The target is the terminase from Sphingomonas sp. S-NIH.Pt15_0812, possibly just one domain of it.

Target sequence: MLAPITDAIDPHANRRFAREVRDAREVRDARERRWRLAQHGYYAAQAYREHCTHMLRAAEIVHWRFDLPEAAEAARAQLSLVKAIDRLMATPAPTIGALRLKQKLRKVDGGRDRWEQAIMRDEQSLTGKV

Starting nanobody, numbered sequentially along the chain: EVQLQASGGGLVQAGGSLRLSCAASGSSFSVYAMAWYRQSPGKERELVAKSFDERTDYADSVKGRFTISNDAAKNTVDLQMNSLKPEDTAVYYCNARVSRRVYGGPFVQSVWGQGTQVTVSS

Backbone model:
Amino acid sequence: MLAPITDAIDPHANRRFAREVRDAREVRDARERRWRLAQHGYYAAQAYREHCTHMLRAAEIVHWRFDLPEAAEAARAQLSLVKAIDRLMATPAPTIGALRLKQKLRKVDGGRDRWEQAIMRDEQSLTGKV
Amino acid sequence: EVQLQASGGGLVQAGGSLRLSCAASGSSFSVYAMAWYRQSPGKERELVAKSFDERTDYADSVKGRFTISNDAAKNTVDLQMNSLKPEDTAVYYCNARVSRRVYGGPFVQSVWGQGTQVTVSS
Repeated sequence: MLAPITDAIDPHANRRFAREVRDAREVRDARERRWRLAQHGYYAAQAYREHCTHMLRAAEIVHWRFDLPEAAEAARAQLSLVKAIDRLMATPAPTIGALRLKQKLRKVDGGRDRWEQAIMRDEQSLTGKV
Repeated sequence: EVQLQASGGGLVQAGGSLRLSCAASGSSFSVYAMAWYRQSPGKERELVAKSFDERTDYADSVKGRFTISNDAAKNTVDLQMNSLKPEDTAVYYCNARVSRRVYGGPFVQSVWGQGTQVTVSS
């Protein structure tokens, strides 16, 4: 009795492999899409905070007061920016460039410990066992 | 993360002098304006003196008696109070407007110090 030569070629194995490759691409694409959404949310919040800063400075030129409504809006814009950064940090970095953005933000904020775990997870995911 | 520390208050007789000091500390900021406010019991906080872009301004009730001065290198502002009157009795607060670059962009904020008591006896 001889084993068929076709035992080394399994048509179901080829279909399983094709599904596995497609599924891996879908996961990667979803991860990248989530990152791009979070990143643009951060950019939008940063731009709005900058706008509010300019509006406050303009109001200060006209009025030398500390109870300007523009000051309250600038404070709200700062809080929204911090929330956008928190969402960005919670989003797994899909690339080394994404990781470098997180590392830059941690450094500028004086090394906040709350983001350390998220950055360490990305470092391991992107540079570990390779 | 920017903090103001006010000092120099106390008890003094009418006609006397006091010097208040306020120091800003923290990381990666610049101070572009500083001010002193005061609050007497039952009254709202009022501006006493301000310094902005090399310009100074004073409340009418203190002109000629009080002098605000700053040291931009040390991020400090002082209030020299001369010819003190019982009506100058109040808690004095310093305030600074600071500019920072945070998360890749400019941010301006207003920071308050703790109050320091000034009491002028007749």

All structures and outcomes described here came from computational prediction, and none from experiment.

Round 1 tried Gly105Leu, which was predicted to impair binding. In the starting design, this CDR3 glycine made a backbone hydrogen bond to the target's Arg49. With leucine there, the complex could not be modelled reliably. Glycine allows backbone angles and close approaches that other residues find difficult, so the loop may have needed that freedom to meet Arg49. The starting design remained the baseline.

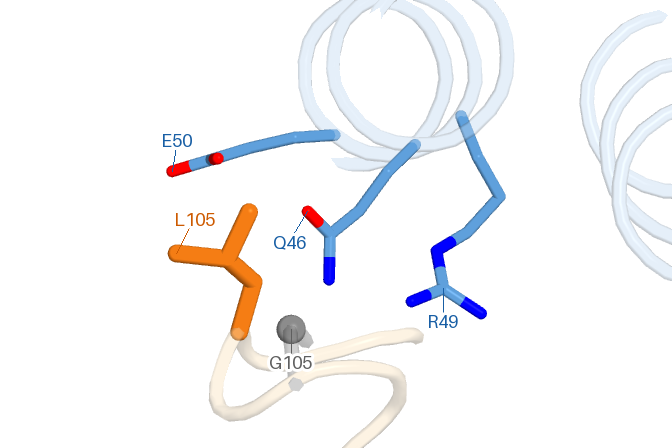
Gly105Leu laid onto the earlier pose near target Gln46, Arg49 and Glu50, with the old residue in gray, the new one in orange and the target's residues in blue. The close-ups each come from a single predicted structure, whose polar contacts are dashed; some don't hold up in repeat predictions, and the text doesn't count them.

In round 2, Phe52Leu in CDR2 was predicted to be advantageous. Phenylalanine had rested against Trp64, in a loop of the target, and leucine did the same, while the binder's framework residue Tyr37 lost its contact with target Phe66. These contacts did not account for the gain, although a smaller, nonaromatic side chain may have fitted more easily beside the tryptophan ring. The Leu52 design became the baseline.

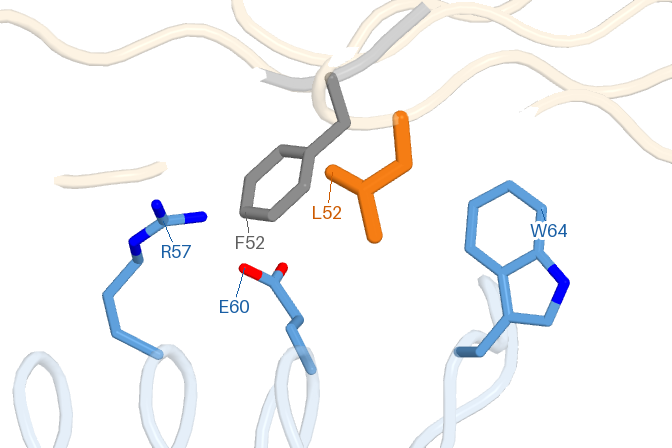
Phe52Leu shown with target Arg57, Glu60 and Trp64.

Round 3 combined Tyr32Phe + Pro106Leu, and the pair was predicted to be severely damaging. The binder's Tyr32, in CDR1, had lain against target Arg57 and Glu60 and hydrogen bonded to Glu60. Its Pro106, in CDR3, had only grazed target Arg49 and Thr53. The variant gave no dependable binding arrangement. One edit removed a hydroxyl and the other a backbone constraint, but this round could not separate their effects. Neither was kept.

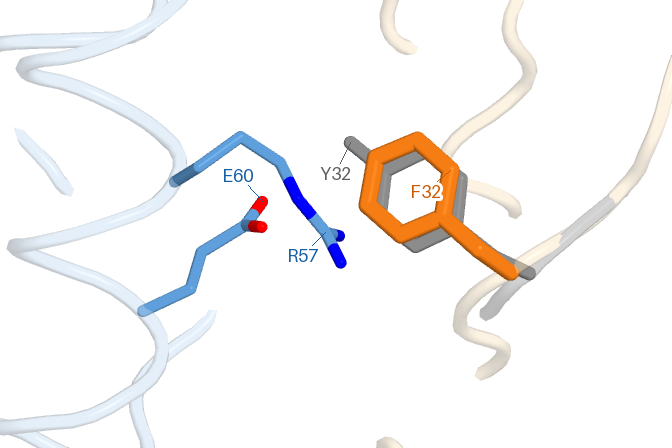
Tyr32Phe beside target Arg57 and Glu60.

Tyr103Ser, in round 4, was predicted to impair binding. This CDR3 tyrosine had sat against a hydrophobic patch formed by the target's Leu81, Val82, Ile85 and Trp115, and the serine variant could not be placed on the target with any certainty. Serine keeps a hydroxyl but has no ring to cover such a patch, which suggested that tyrosine's nonpolar surface mattered. Tyr103 stayed.

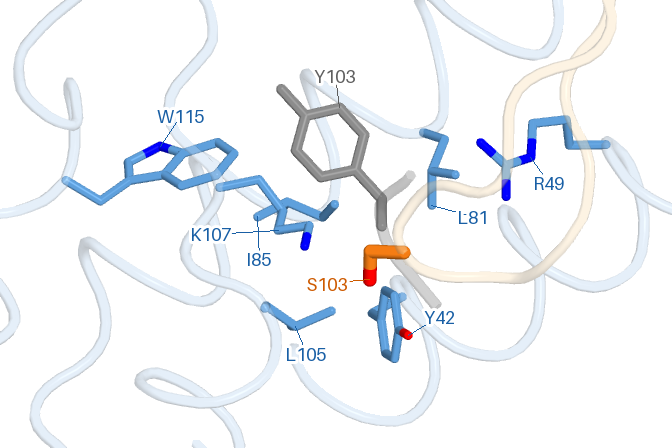
Tyr103Ser laid onto the earlier pose, among target residues including Tyr42, Leu81, Ile85 and Trp115.

Round 5 introduced Phe107Tyr in CDR3, an edit predicted to be tolerated, with no real change in binding. Both rings lay against the target's Arg49 and Gln78. The long side chains of arginine and glutamine offer good surfaces for an aromatic ring, and the added hydroxyl apparently neither helped nor interfered. The baseline kept phenylalanine.

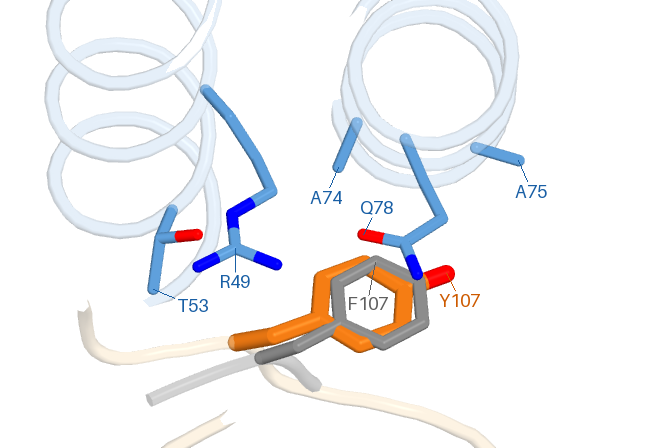
Phe107Tyr with target Arg49, Thr53, Ala74, Ala75 and Gln78.

For round 6 the edit was Ala33Val, and the prediction was that it would be damaging. This CDR1 alanine had touched the target's Phe66, whereas the valine variant had no trustworthy pose. Valine branches right next to the backbone, and there may have been too little room for its extra methyl groups. Alanine was retained.

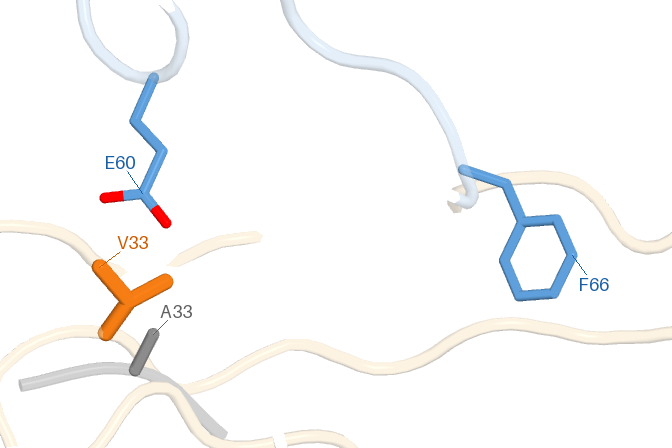
Ala33Val near target Glu60 and Phe66.

Round 7 paired Leu52Arg + Phe107Tyr, which together were predicted to leave binding about the same. The binder's Arg52 still leaned on target Trp64, though it brought a positive charge close to target Arg57. Tyr107 kept the ring contacts with target Arg49 and Gln78, and the binder's Tyr37 regained its contact with target Phe66. Since Phe107Tyr had been neutral alone, arginine seemed roughly as suitable as leucine at position 52. Its long, flexible chain can lie along a tryptophan ring, perhaps making up for the nearby like charge. The baseline did not change.

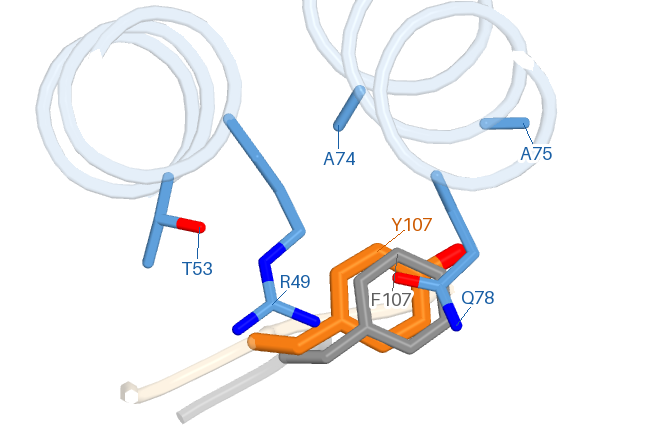
Phe107Tyr, one edit of the pair, near target Arg49, Ala74 and Gln78.

Phe107Ile followed in round 8 and was predicted to impair binding sharply. The phenylalanine had been in contact with target Arg49 and Gln78, and with isoleucine no convincing complex emerged. Isoleucine is also hydrophobic, but it is shorter, branched and not flat. As tyrosine had been acceptable, the likely requirement at this position was an aromatic ring. The edit was dropped.

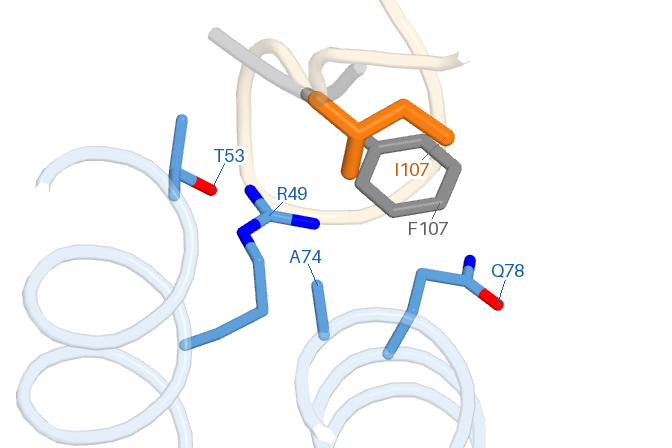
Phe107Ile alongside target Arg49, Thr53, Ala74 and Gln78.

Round 9 tested Tyr32Phe by itself, and it was predicted to be highly damaging. Phenylalanine retained the ring that had lain against target Arg57 and Glu60, but it lacked the hydroxyl that bonded to Glu60, and the modelled pose became unreliable. This pointed to the hydrogen bond as an important part of the interface. The edit was also enough to explain round 3, leaving the effect of Pro106Leu unknown. The baseline kept Tyr32.

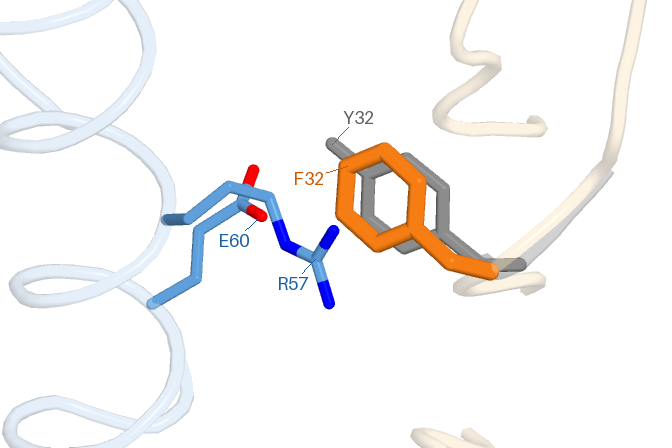
Tyr32Phe with target Arg57 and Glu60.

In round 10, Arg100Tyr + Phe107Tyr was predicted to improve binding. Position 100, in CDR3, made no consistent contact with the target as either arginine or tyrosine. The binder's Tyr107 touched target Ala74 in addition to Arg49 and Gln78, and the backbone of its neighbor Pro106 gained a hydrogen bond to Arg49.

Phe107Tyr alone had changed little, so the gain probably involved Arg100Tyr, on its own or through the combination. Any such effect would have been indirect, perhaps a change in the loop's preferred shape or the removal of a positive charge near an arginine-rich target. Both edits entered the baseline.

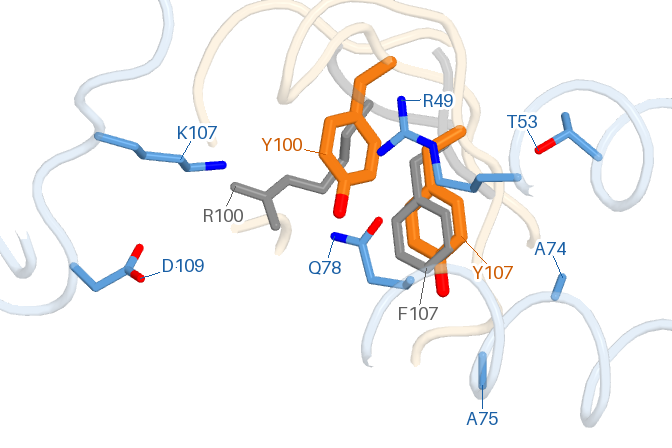
Arg100Tyr + Phe107Tyr with target residues including Arg49, Ala74, Gln78, Lys107 and Asp109.

Round 11 made the CDR1 edit Ala35Val, which was predicted to be strongly advantageous. Alanine and valine both touched the target's Phe66, and elsewhere the binder's Val108 picked up a contact with target Arg57. A plausible reading was that valine filled space beside the phenylalanine ring that alanine had left empty. The same substitution had been damaging at position 33, against the same target residue, so the room available around Phe66 seemed to differ from one side to another. Val35 was carried forward in the new baseline.

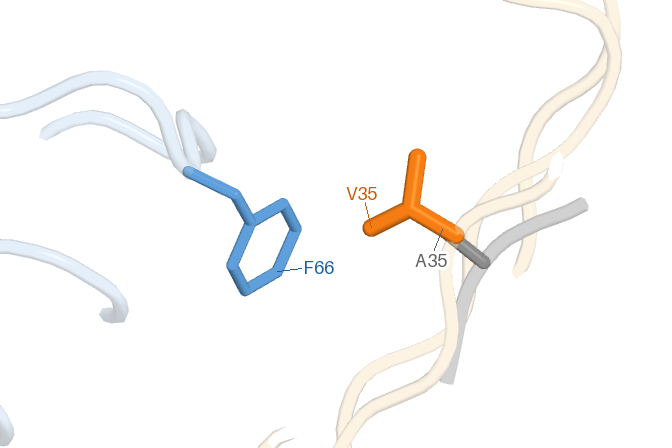
Ala35Val against target Phe66.

Gly105Asn, the edit in round 12, was predicted to impair binding severely. Glycine's backbone had been hydrogen bonded to target Arg49, and the asparagine variant yielded no credible pose. Asparagine is polar and handles unusual backbone angles better than most residues, yet it did not substitute here. Taken with the leucine result, this suggested that the position had little room for a side chain or needed a turn specific to glycine. Gly105 remained.

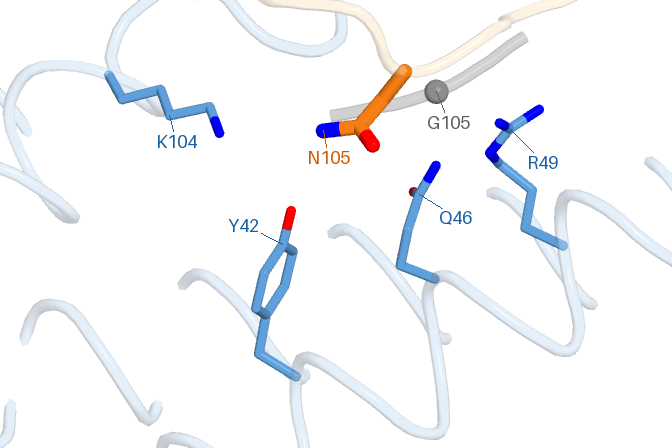
Gly105Asn near target Tyr42, Gln46, Arg49 and Lys104.

Round 13 tried Lys50Trp in CDR2, and the predicted damage was large. Lysine had lain against target Trp64 and Phe66 while hydrogen bonding to the backbone of Trp64. Tryptophan kept only the side-chain contact with Trp64. The binder's Asp57 also came away from Trp64, and its Arg97 no longer rested on Phe66.

Some contacts appeared elsewhere, including a salt bridge from binder Asp53 to target Arg57, but they did not compensate. Lysine probably suited this loop because its slim carbon chain could fit against the aromatic rings while its amine reached the backbone. The baseline kept it.

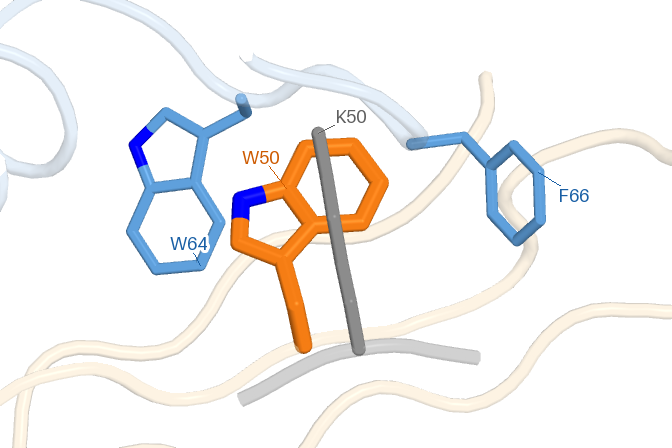
Lys50Trp beside target Trp64 and Phe66.

In round 14, the reversion Tyr107Phe was predicted to be tolerated, with binding essentially unchanged. Phenylalanine touched target Arg49, Ala74 and Gln78 just as tyrosine had. Even the Ala74 contact therefore did not need the hydroxyl, which supported the inference that Arg100Tyr had been the more important edit in round 10. Tyr107 stayed in the baseline.

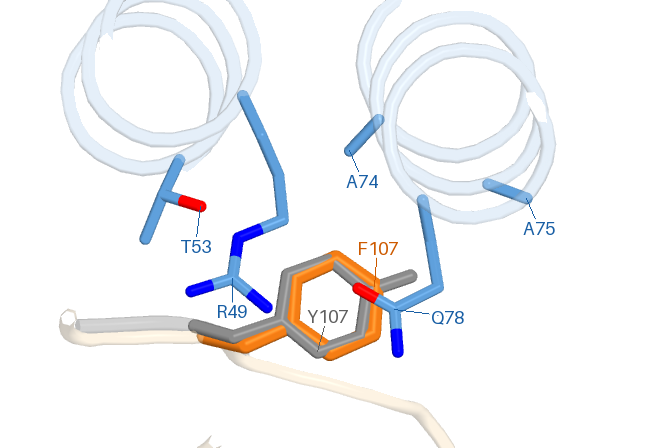
Tyr107Phe with target Arg49, Thr53, Ala74, Ala75 and Gln78.

Round 15 brought Tyr103Trp, predicted to impair binding. Tryptophan preserved the backbone hydrogen bond to target Tyr42 and the contacts with Leu81, Val82, Ile85 and Trp115. It lost Gln78 but reached the target's Leu105, Val108 and Asp109, and it hydrogen bonded to the Leu105 backbone. Meanwhile, the backbone hydrogen bond from the binder's Pro106 moved from target Arg49 to Thr53.

The larger ring may have pushed CDR3 out of its preferred position, so reaching more of the target brought no benefit. With serine apparently too small and tryptophan perhaps too bulky, tyrosine was retained.

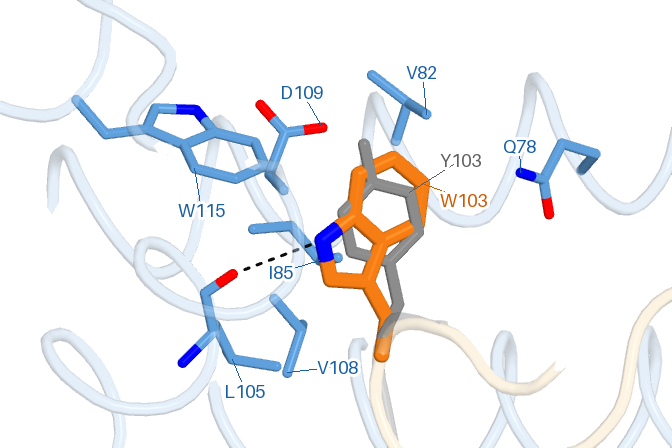
Tyr103Trp among target residues including Gln78, Ile85, Leu105, Asp109 and Trp115.

The round 16 edits, Lys50Leu + Pro106Arg, were together predicted to be very damaging. The binder's Leu50 still touched target Trp64 but lost lysine's hydrogen bond and its contact with Phe66. Binder Ala33 and Val35 shifted from Phe66 to Trp64, Tyr37 gained a contact with Phe66, and Arg55 lost its contact with Trp64.

In CDR3, Pro106 had touched target Glu50 and made a backbone hydrogen bond to Arg49, whereas Arg106 made backbone hydrogen bonds to target Glu50 and Thr53. Both regions had thus rearranged. The losses at binder position 50 echoed round 13, but neither edit was tested alone, so the blame could not be assigned. Both were discarded.

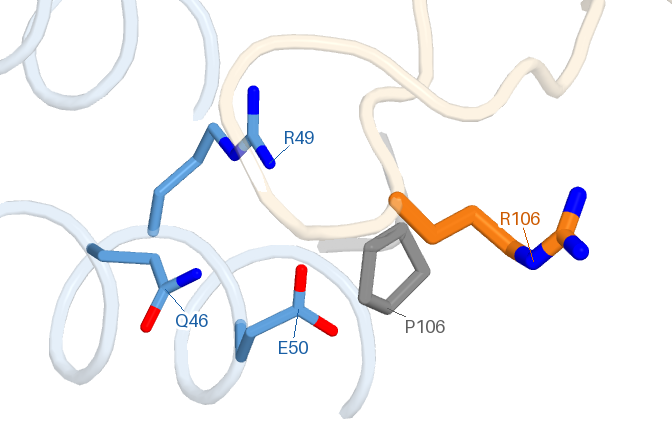
Pro106Arg near target Gln46, Arg49 and Glu50.

Round 17 tested the CDR3 edit Val108Tyr, which was predicted to impair binding greatly. Valine had nestled against Thr53, Leu56 and Arg57 on a target helix, and tyrosine kept Thr53 and Arg57 but lost Leu56. The binder's Tyr32 also stopped packing against target Glu60, and a new salt bridge between binder Asp53 and target Arg57 did not make up for it. The ring was probably too large for a spot that fitted valine, disturbing the neighboring contacts. Val108 stayed.

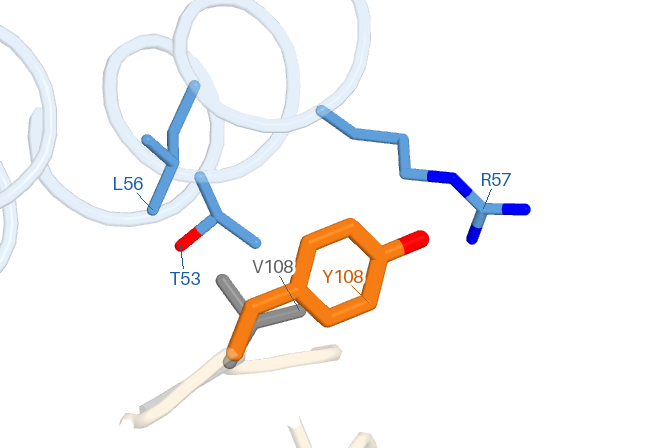
Val108Tyr against target Thr53, Leu56 and Arg57.

The best design overall was the baseline set in round 11, carrying Ala35Val + Phe52Leu + Arg100Tyr + Phe107Tyr. It was predicted to bind far better than the starting nanobody, and its interface was modelled with confidence.

Final sequence: EVQLQASGGGLVQAGGSLRLSCAASGSSFSVYAMVWYRQSPGKERELVAKSLDERTDYADSVKGRFTISNDAAKNTVDLQMNSLKPEDTAVYYCNARVSYRVYGGPYVQSVWGQGTQVTVSS

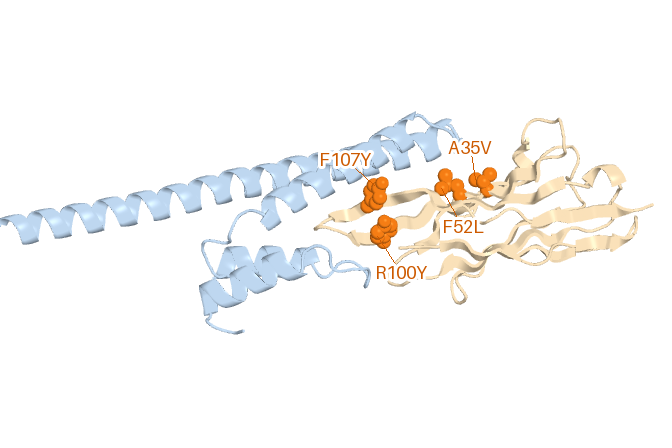
The whole final complex, with the target in pale blue, the binder in pale orange and the side chains that differ from the start as orange spheres.

Around the target's Trp64 and Phe66 loop, the predictions favored closely fitted side chains on the binder: alanine at 33, valine at 35, lysine at 50 to reach the loop's backbone, and leucine at 52, where arginine also seemed acceptable. Target Glu60 was held by the hydroxyl of binder Tyr32 and by a salt bridge from binder Arg97, which was never varied.

Along the target's helices, the predictions favored a CDR3 with Tyr103 on the hydrophobic patch, Gly105 bonding to target Arg49 through its backbone, phenylalanine or tyrosine at 107, and a compact Val108 against target Leu56. Tyr100 appeared to help without a steady contact of its own. They argued against removing the Tyr32 hydroxyl, giving position 105 a side chain, losing the ring at 103 or 107, and adding bulk at 33, 50, 103 or 108, even when the larger residue made new contacts.